# Fitting a nanobody to the loops of an isomerase

The site on 5-carboxymethyl-2-hydroxymuconate isomerase, from unclassified Gammaproteobacteria, posed a problem of mixed chemistry. Built largely from loops, it combined charged side chains, exposed backbone and small nonpolar patches. A binder had to cover those patches while compensating the polar groups for the water they lost.

Target sequence: MPTIHFEYTNNLKISGKIKSLLLEVHYLLVDMIKTDLPTCRSLITPYADYVVGDGNSNNAFIQFSIKILPGRSNELKKQTGKAIFNKINEALLNEIKEFRTDVRVYLQEVDIEHYHGLNE

Starting nanobody (VHH): EVQLVESGGGLVEAGGSLRLSCVASGLTISRHAMAWFRQVPGQEREFVSHILRSSGRTYYADSVKGRFTISRDNAKNAMYLQMNELKPDDTAVYYCAANKFGDDGPELVEGWFFWGQGTQVTVSS

Predicted starting complex, target first:
Amino acid sequence: MPTIHFEYTNNLKISGKIKSLLLEVHYLLVDMIKTDLPTCRSLITPYADYVVGDGNSNNAFIQFSIKILPGRSNELKKQTGKAIFNKINEALLNEIKEFRTDVRVYLQEVDIEHYHGLNE
Amino acid sequence: EVQLVESGGGLVEAGGSLRLSCVASGLTISRHAMAWFRQVPGQEREFVSHILRSSGRTYYADSVKGRFTISRDNAKNAMYLQMNELKPDDTAVYYCAANKFGDDGPELVEGWFFWGQGTQVTVSS
């Protein structure tokens, strides 16, 4: 159900930390939004080719996109996105500080009528 | 065709107990999260409780916590709501619901796809 895409510029040397961070995010989602752990899915994409701002090599970017099913309050969605943002910044603090790093988290709901999947 | 059929509603005095049942056909409840909602005429449906498919984790609205217990019997393809210490404010039509894709437990109606027709619970003072 929660589907996550973690995208980053590969000047950030974070590949060794991302999987454990995303597992922590999965447990946070189970607690906060009452989702089932087996339904949490994360994909990770490093980018070798990118432009951030003015193109300076010291610029870095992390984009965290999460899709969830409808039926949560706006307040819970705001709190969930904020908790994820804090988790990322805490776990990757040193790597983020090494560059001019921008971190964005965007949480959106899917339209249930346009969402399809295996249901066994 | 999916059908959810509630039963076990009725009239009960305050402080009493009822057990609601929801029997599913065309749907295997062990493959879905299941919920109870309730509705007072002129108001929107209100979350009561849900149970997740895989973990069996349960969640309750604050107004019923400690008094109501959700459970299921996969062999009977049925879900239950044990309601104890009933209050007049518990008077409503009770609905069972199932999600479309397994293990999500939202509190708002738009997270639930399949619905029963409801059973009336009336709690007299």
């Amino acid at each position: 159900m929660p589907t996550i895409h973690f995208e980053y510029t590969n000047n950030l040397k974070i590949s060794g930390k991302i999987k454990s961070l995303l597992l922590e995010v999965h447990y946070l989602l189970v607690d906060m939004i009452k989702t089932d752990l087996p339904t949490c899915r994360s994909l990770i994409t490093p980018y070798a080719d990118y432009v951030v701002g003015d193109g300076n090599s010291n610029n870095a970017f992390i984009q965290f996109s999460i899709k969830i099913l409808p039926g949560r309050s706006n307040e819970l969605k705001k709190q969930t996105g904020k908790a994820i943002f804090n988790k990322i910044n805490e776990a990757l603090l040193n790597e983020i500080k090494e560059f001019r790093t921008d971190v964005r988290v965007y949480l959106q709901e899917v339209d249930i009528e346009h969402y399809h999947g295996l249901n066994e | 065709e999916v059908q959810l059929v509630e039963s076990g509603g009725g009239l009960v005095e305050a402080g009493g107990s009822l057990r609601l049942s929801c029997v599913a056909s065309g749907l295997t409840i062990s493959r879905h999260a299941m919920a109870w909602f309730r509705q007072v005429p002129g108001q929107e449906r209100e979350f009561v409780s849900h149970i997740l498919r895989s973990s069996g984790r349960t969640y309750y609205a604050d107004s019923v916590k400690g008094r109501f217990t959700i459970s299921r019997d996969n062999a009977k393809n049925a879900m239950y709501l044990q309601m104890n210490e009933l209050k007049p404010d518990d008077t409503a039509v009770y609905y069972c619901a199932a999600n479309k894709f397994g293990d999500d437990g939202p509190e708002l109606v738009e997270g639930w796809f399949f619905w029963g027709q409801g059973t009336q619970v009336t709690v007299s003072s």

Residues are numbered sequentially along each chain, not by an antibody scheme. Every structure and outcome here came from computational prediction, not from an assay.

In the starting model, the binder's CDR2 loop lay against target Lys34, Asp36 and Pro38, and CDR1 reached target Glu120. CDR3 met target Thr39, the stretch from Leu69 to Arg72, and the C-terminal segment beginning at Ile112. Each mutant was built on the running best, initially the starting nanobody, and compared with it.

## The CDRs around the target's Thr39 and C-terminal segment

Here is what H32L and D103K together did to the binder: they lowered its predicted affinity. Binder His32 had made no steady contact, while Asp103 had rested against target Thr39. The mutant could not be placed on the target with confidence. Reversing a charge within the interface may have been the trouble, but neither replacement was tested alone, and both were dropped.

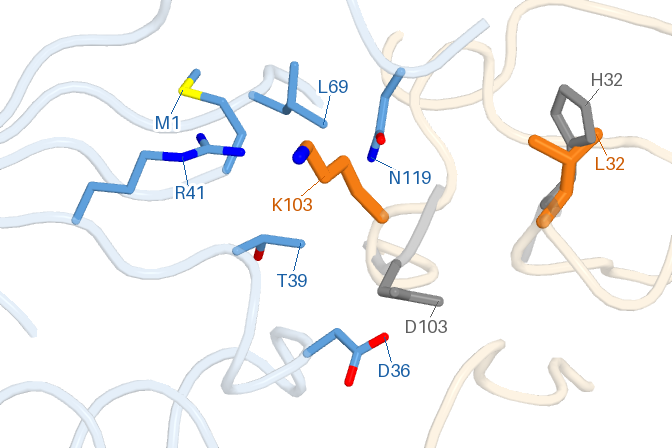
H32L and D103K near target Asp36, Thr39, Arg41 and Asn119, with old side chains gray, new ones orange and target residues blue. Throughout, dashed lines are the polar contacts of just the one model drawn; only those that persist from model to model count as bonds in the text.

When R53T and F101L were modeled together, the complex was stabilized. Binder position 53 only grazed target Asp36, before and after. Binder Phe101 had lain against target Ile112, Tyr115 and His116, whereas Leu101 gave up Ile112 and added Gly117 and Glu120. A branched aliphatic side chain may follow this loop better than a flat ring, although the pair alone could not assign credit. This mutant became the running best.

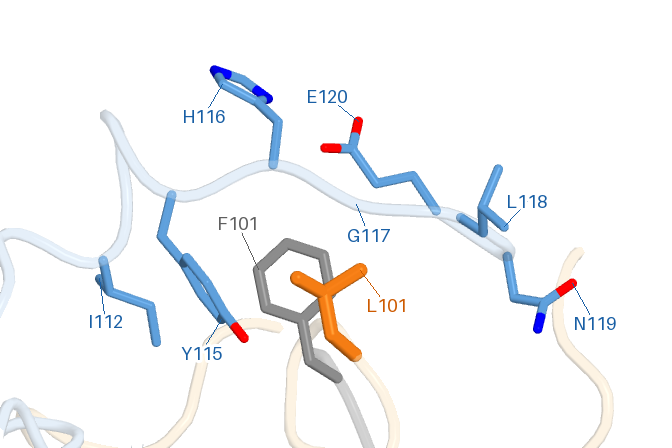
F101L beside the target segment from Ile112 to Glu120.

The L108V mutant was predicted to bind far less strongly than the running best. Binder Leu108 had covered target Gly71 and Arg72, with its backbone hydrogen-bonded to that of Gly71. Valine gave no reliable binding geometry. It is shorter and branches closer to the main chain, so it may have both lost reach and disturbed the backbone pairing.

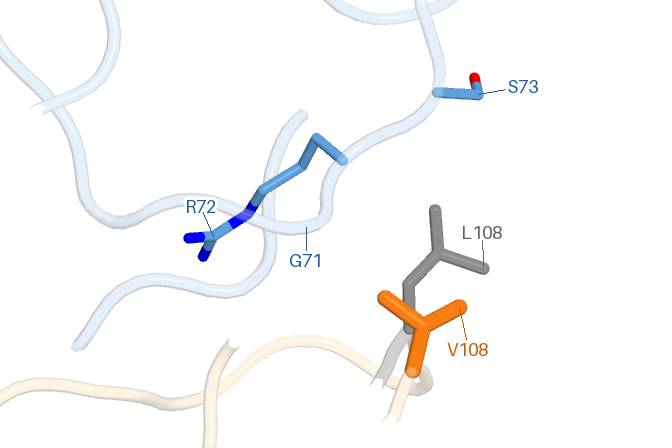
L108V beside target Gly71, Arg72 and Ser73.

After the reversal L101F, the binder was expected to hold the target more loosely. The restored ring touched the same target residues as leucine (Tyr115, His116, Gly117 and Glu120), and binder Glu110 even gained contact with target Gly71, so the contacts did not explain the loss. This mutant did isolate position 101, however: with Thr53 present, leucine was preferred, and it stayed.

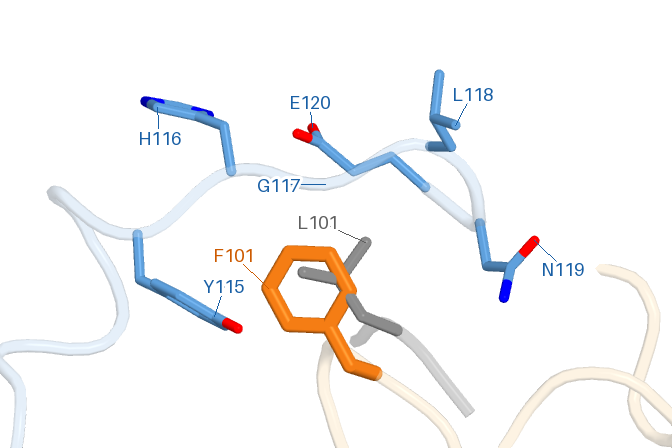
L101F beside the target loop from Tyr115 to Glu120.

## CDR2 at the target's Asp36

Where S55R was made, computed affinity slipped. Binder Ser55 had hydrogen-bonded to target Asp36 through both backbone and hydroxyl, and the arginine mutant had no dependable placement. Putting a positive charge near an aspartate can look attractive, but a long side chain probably could not reproduce serine's close-range geometry.

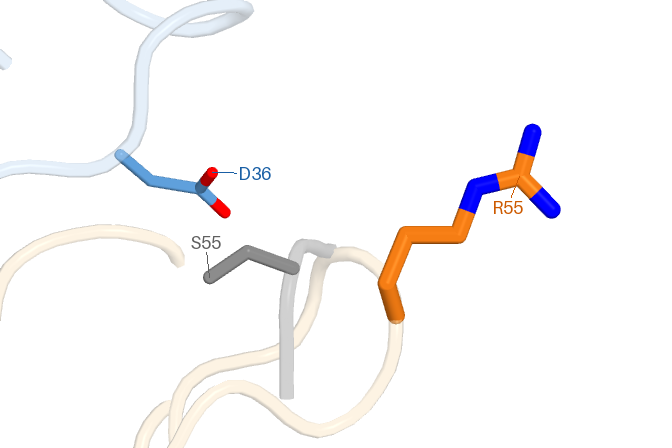
S55R beside target Asp36.

## CDR3 along the target's Leu69 to Arg72 loop

The effect of E110L was to lower predicted affinity. Binder Glu110 had only brushed target Pro70, Gly71 and Ile112, yet with leucine the model of the complex became uncertain. Such light contacts did not account for the result. Glutamate may have suited a water-exposed edge or helped to shape CDR3.

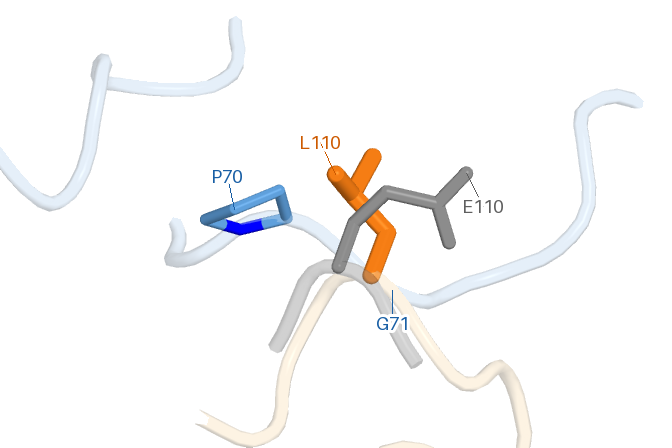
E110L beside target Pro70 and Gly71.

When D104Y and G105R were modeled together, the complex was greatly destabilized. Binder Asp104 had formed a salt bridge with target Arg72, and Gly105 had lightly touched target Lys34. No trustworthy arrangement emerged for the mutant. The pair removed a negative charge and added bulk and positive charge near basic target residues, and any of these changes could have hurt.

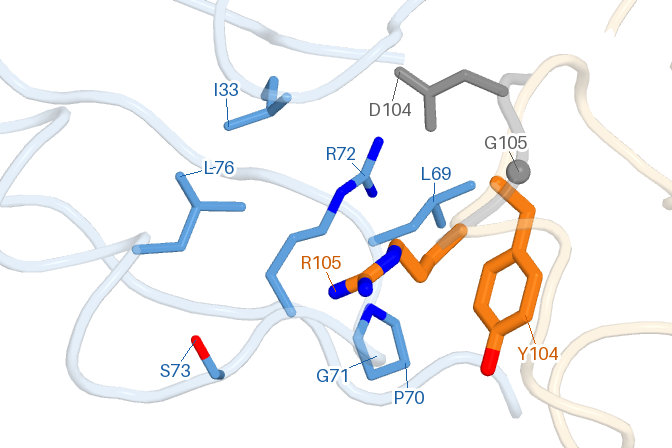
D104Y and G105R near target Ile33 and the stretch from Leu69 to Ser73.

A mutant combining D103L with D104Y was predicted to bind much less strongly than the running best. Binder Asp103 had made only glancing contact with target Met1 and Thr39, while Asp104 had paired with target Arg72. Without these carboxylates, the binder found no convincing position. D104Y was common to this mutant and the previous one, which cast suspicion on the missing salt bridge without isolating it.

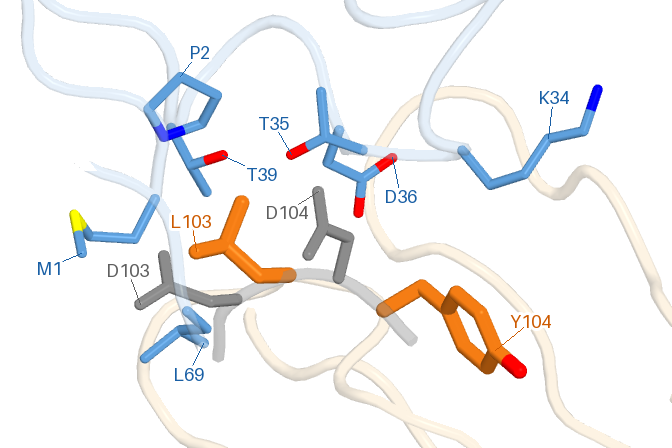
D103L and D104Y near target Met1, Thr35, Thr39 and Leu69.

After P106S and L108D, the modeled binder held the target far more loosely. Binder Pro106 and Leu108 had both nestled against target Gly71 and Arg72, and the mutant's placement was too uncertain to read. Glycine and the aliphatic stem of arginine offer surface for nonpolar packing, which serine and aspartate probably served poorly, despite the nearby positive charge. The running best still carried only R53T and F101L.

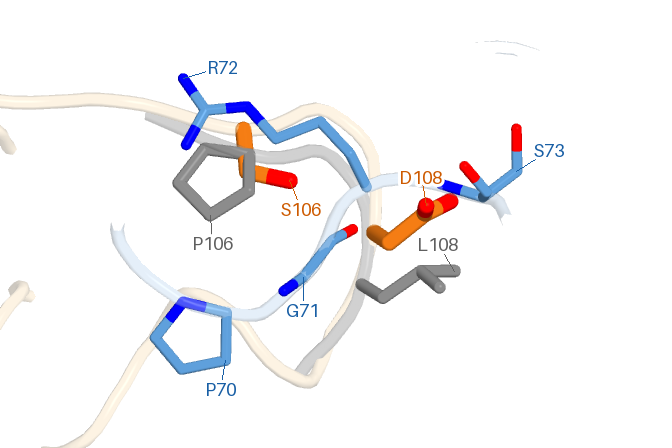
P106S and L108D beside target Pro70, Gly71, Arg72 and Ser73.

## CDR2 at the target's Pro38 and Thr39

Where S54F was made, the binder's predicted affinity climbed. Binder Ser54 had touched target Pro38 and made a backbone hydrogen bond to Asp36. Phe54 kept both and extended its packing to target Asp36 and Thr39, suggesting that the ring covered surface beyond serine's reach.

Elsewhere, binder Asp103 gained packing and a hydrogen bond with target Tyr115, and binder Glu107 formed a salt bridge with target Lys34. Some of the benefit may therefore have come from the way CDR3 settled. S54F was carried forward.

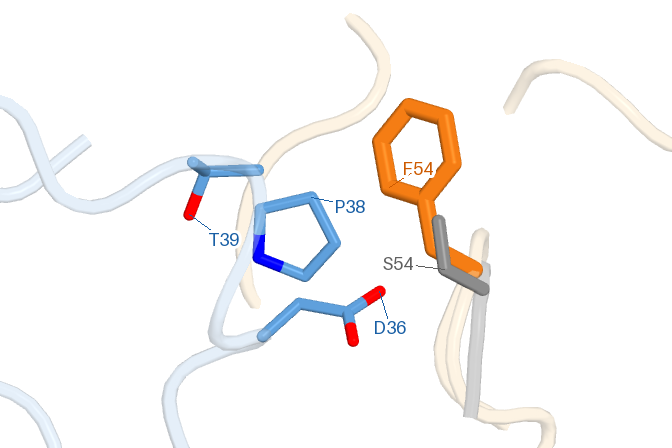
S54F beside target Asp36, Pro38 and Thr39.

## The CDR3 proline over the target's Gly71

Here is what P106L did to the new running best: it reduced computed affinity. Like proline, binder Leu106 lay against target Gly71 and Arg72. The backbone of binder Gly105 gained a hydrogen bond to target Arg72, but binder Asp103 lost its packing against target Tyr115. Since the local partners were unchanged, proline's advantage may have come from its ring restraining the loop.

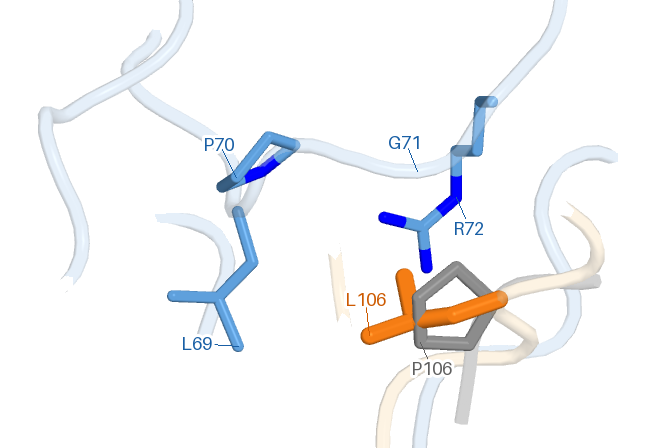
P106L beside target Leu69, Pro70, Gly71 and Arg72.

When P106S was modeled alone, the complex was severely destabilized. Binder Ser106 touched target Gly71 and hydrogen-bonded to its backbone, but no longer covered Arg72. Binder Gly105 again bonded to target Arg72. Meanwhile, binder Leu108 lost its backbone pairing with target Gly71, Asp103 its packing against target Tyr115, and Glu107 its salt bridge to target Lys34. Leucine had at least retained nonpolar bulk, whereas serine gave up both bulk and rigidity, which may explain the larger fall. Proline stayed.

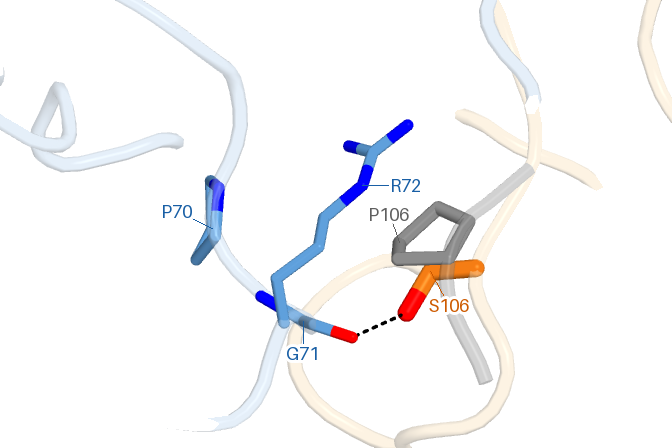
P106S beside target Pro70, Gly71 and Arg72.

## CDR2 between the target's Asp36 and Glu120

The T53R mutant, which restored the starting residue, was predicted to bind more strongly than the running best. Binder Arg53 kept the backbone hydrogen bond that threonine had been making to target Asp36 and also bonded to the backbone of target Glu120. Binder Arg31 gained a backbone hydrogen bond to target Asn119, although Leu101 lost contact with target Glu120 and Glu107 lost its salt bridge to target Lys34.

Arginine's length apparently let it link separate parts of the site. This mutant became the running best, retaining Phe54 and Leu101.

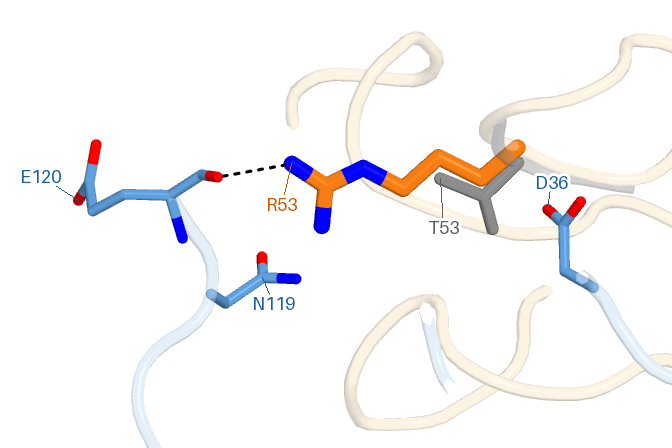
T53R with target Asp36, Asn119 and Glu120.

After R53Q, the binder's predicted hold on the target loosened. Binder Gln53 preserved the backbone bond to target Asp36 but lost the bond to Glu120. Glutamine can donate hydrogen bonds, but like threonine it is neutral and shorter than arginine, so reach or charge probably mattered. Arginine was kept.

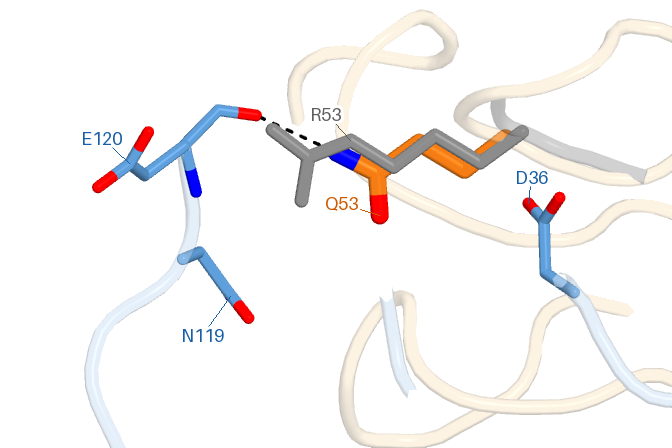
R53Q with target Asp36, Asn119 and Glu120.

Where F54P was made, computed affinity fell steeply. Binder Pro54 retained only the contact with target Pro38. The backbone hydrogen bonds from binder positions 53 and 54 to target Asp36 disappeared, as did that from Arg31 to target Asn119. New packing of binder Leu52 against target Thr35, and of Arg53 against target Glu120, did not compensate. Proline lacks the backbone NH that serine and phenylalanine share, a likely reason for its poor fit beside a carboxylate.

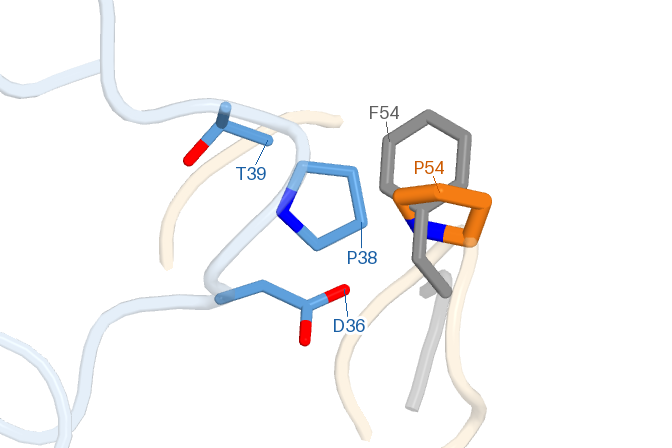
F54P beside target Asp36, Pro38 and Thr39.

## CDR3 among the target's Met1, Lys34 and Arg72

The effect of D103G was a drop in predicted affinity. In the running best, binder Asp103 had formed a salt bridge with target Arg41, and had both packed against and hydrogen-bonded to target Met1, Thr39 and Tyr115. Gly103 merely skimmed target Asp36 and Thr39. A new backbone pairing between binder Gly105 and target Lys34 apparently could not replace that network, and aspartate stayed.

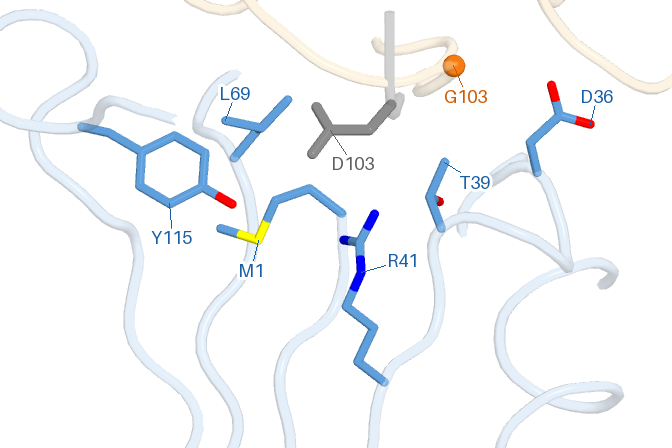
D103G among target Met1, Thr39, Arg41 and Tyr115.

When G105L was modeled, the complex was strongly destabilized. Binder Gly105 had scarcely met target Lys34 and Arg72. Leucine added only a faint touch on target Ile33, while binder Glu110 gained contact with target Gly71. These changes did not explain so large a loss. Glycine may have allowed a backbone conformation that is costly for leucine, and it was retained.

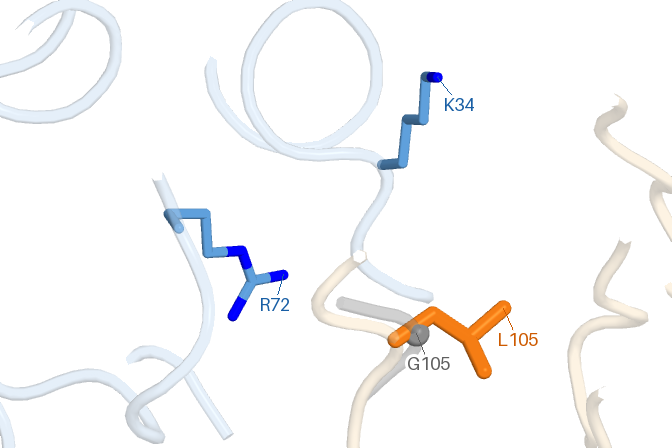
G105L beside target Lys34 and Arg72.

## The interface as a whole

The best design overall was the one produced by T53R. Because position 53 had returned to arginine, it differed from the start only by S54F and F101L. It was predicted to bind far better than the starting nanobody, with moderate confidence in the modeled interface.

Final sequence: EVQLVESGGGLVEAGGSLRLSCVASGLTISRHAMAWFRQVPGQEREFVSHILRFSGRTYYADSVKGRFTISRDNAKNAMYLQMNELKPDDTAVYYCAANKLGDDGPELVEGWFFWGQGTQVTVSS

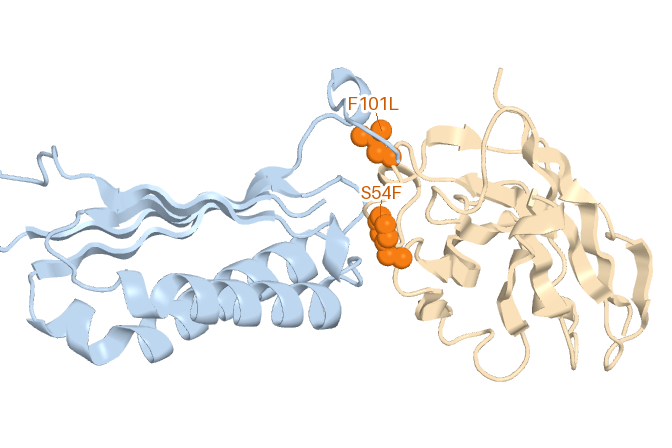
The whole final complex, with the target pale blue, the binder pale orange and the side chains changed by S54F and F101L as orange spheres.

For this target, the predictions favored a CDR2 that offered backbone hydrogen bonds to target Asp36 from binder positions 53 to 55. Among the residues tried, they preferred a long, positive arginine at 53 to reach target Glu120, an aromatic ring at 54 over target Pro38 and Thr39, and a small hydroxyl at 55.

In CDR3, they favored leucine at 101 along target Tyr115 to Gly117, and aspartate at 103 facing target Arg41. Aspartate at 104, facing target Arg72, also appeared valuable, though it was changed only in double mutants. Against target Gly71 and Arg72, the preferred loop had glycine at 105, a rigid proline at 106 and a full-length nonpolar leucine at 108, with glutamate kept nearby at 110.

The predictions argued against proline at binder position 54, large side chains at 55 or 105, removal of the CDR3 carboxylates tested, and shorter or polar substitutes at 108. They favored extending contact through side chains while leaving the backbone hydrogen bonds to target Asp36 and Gly71 intact.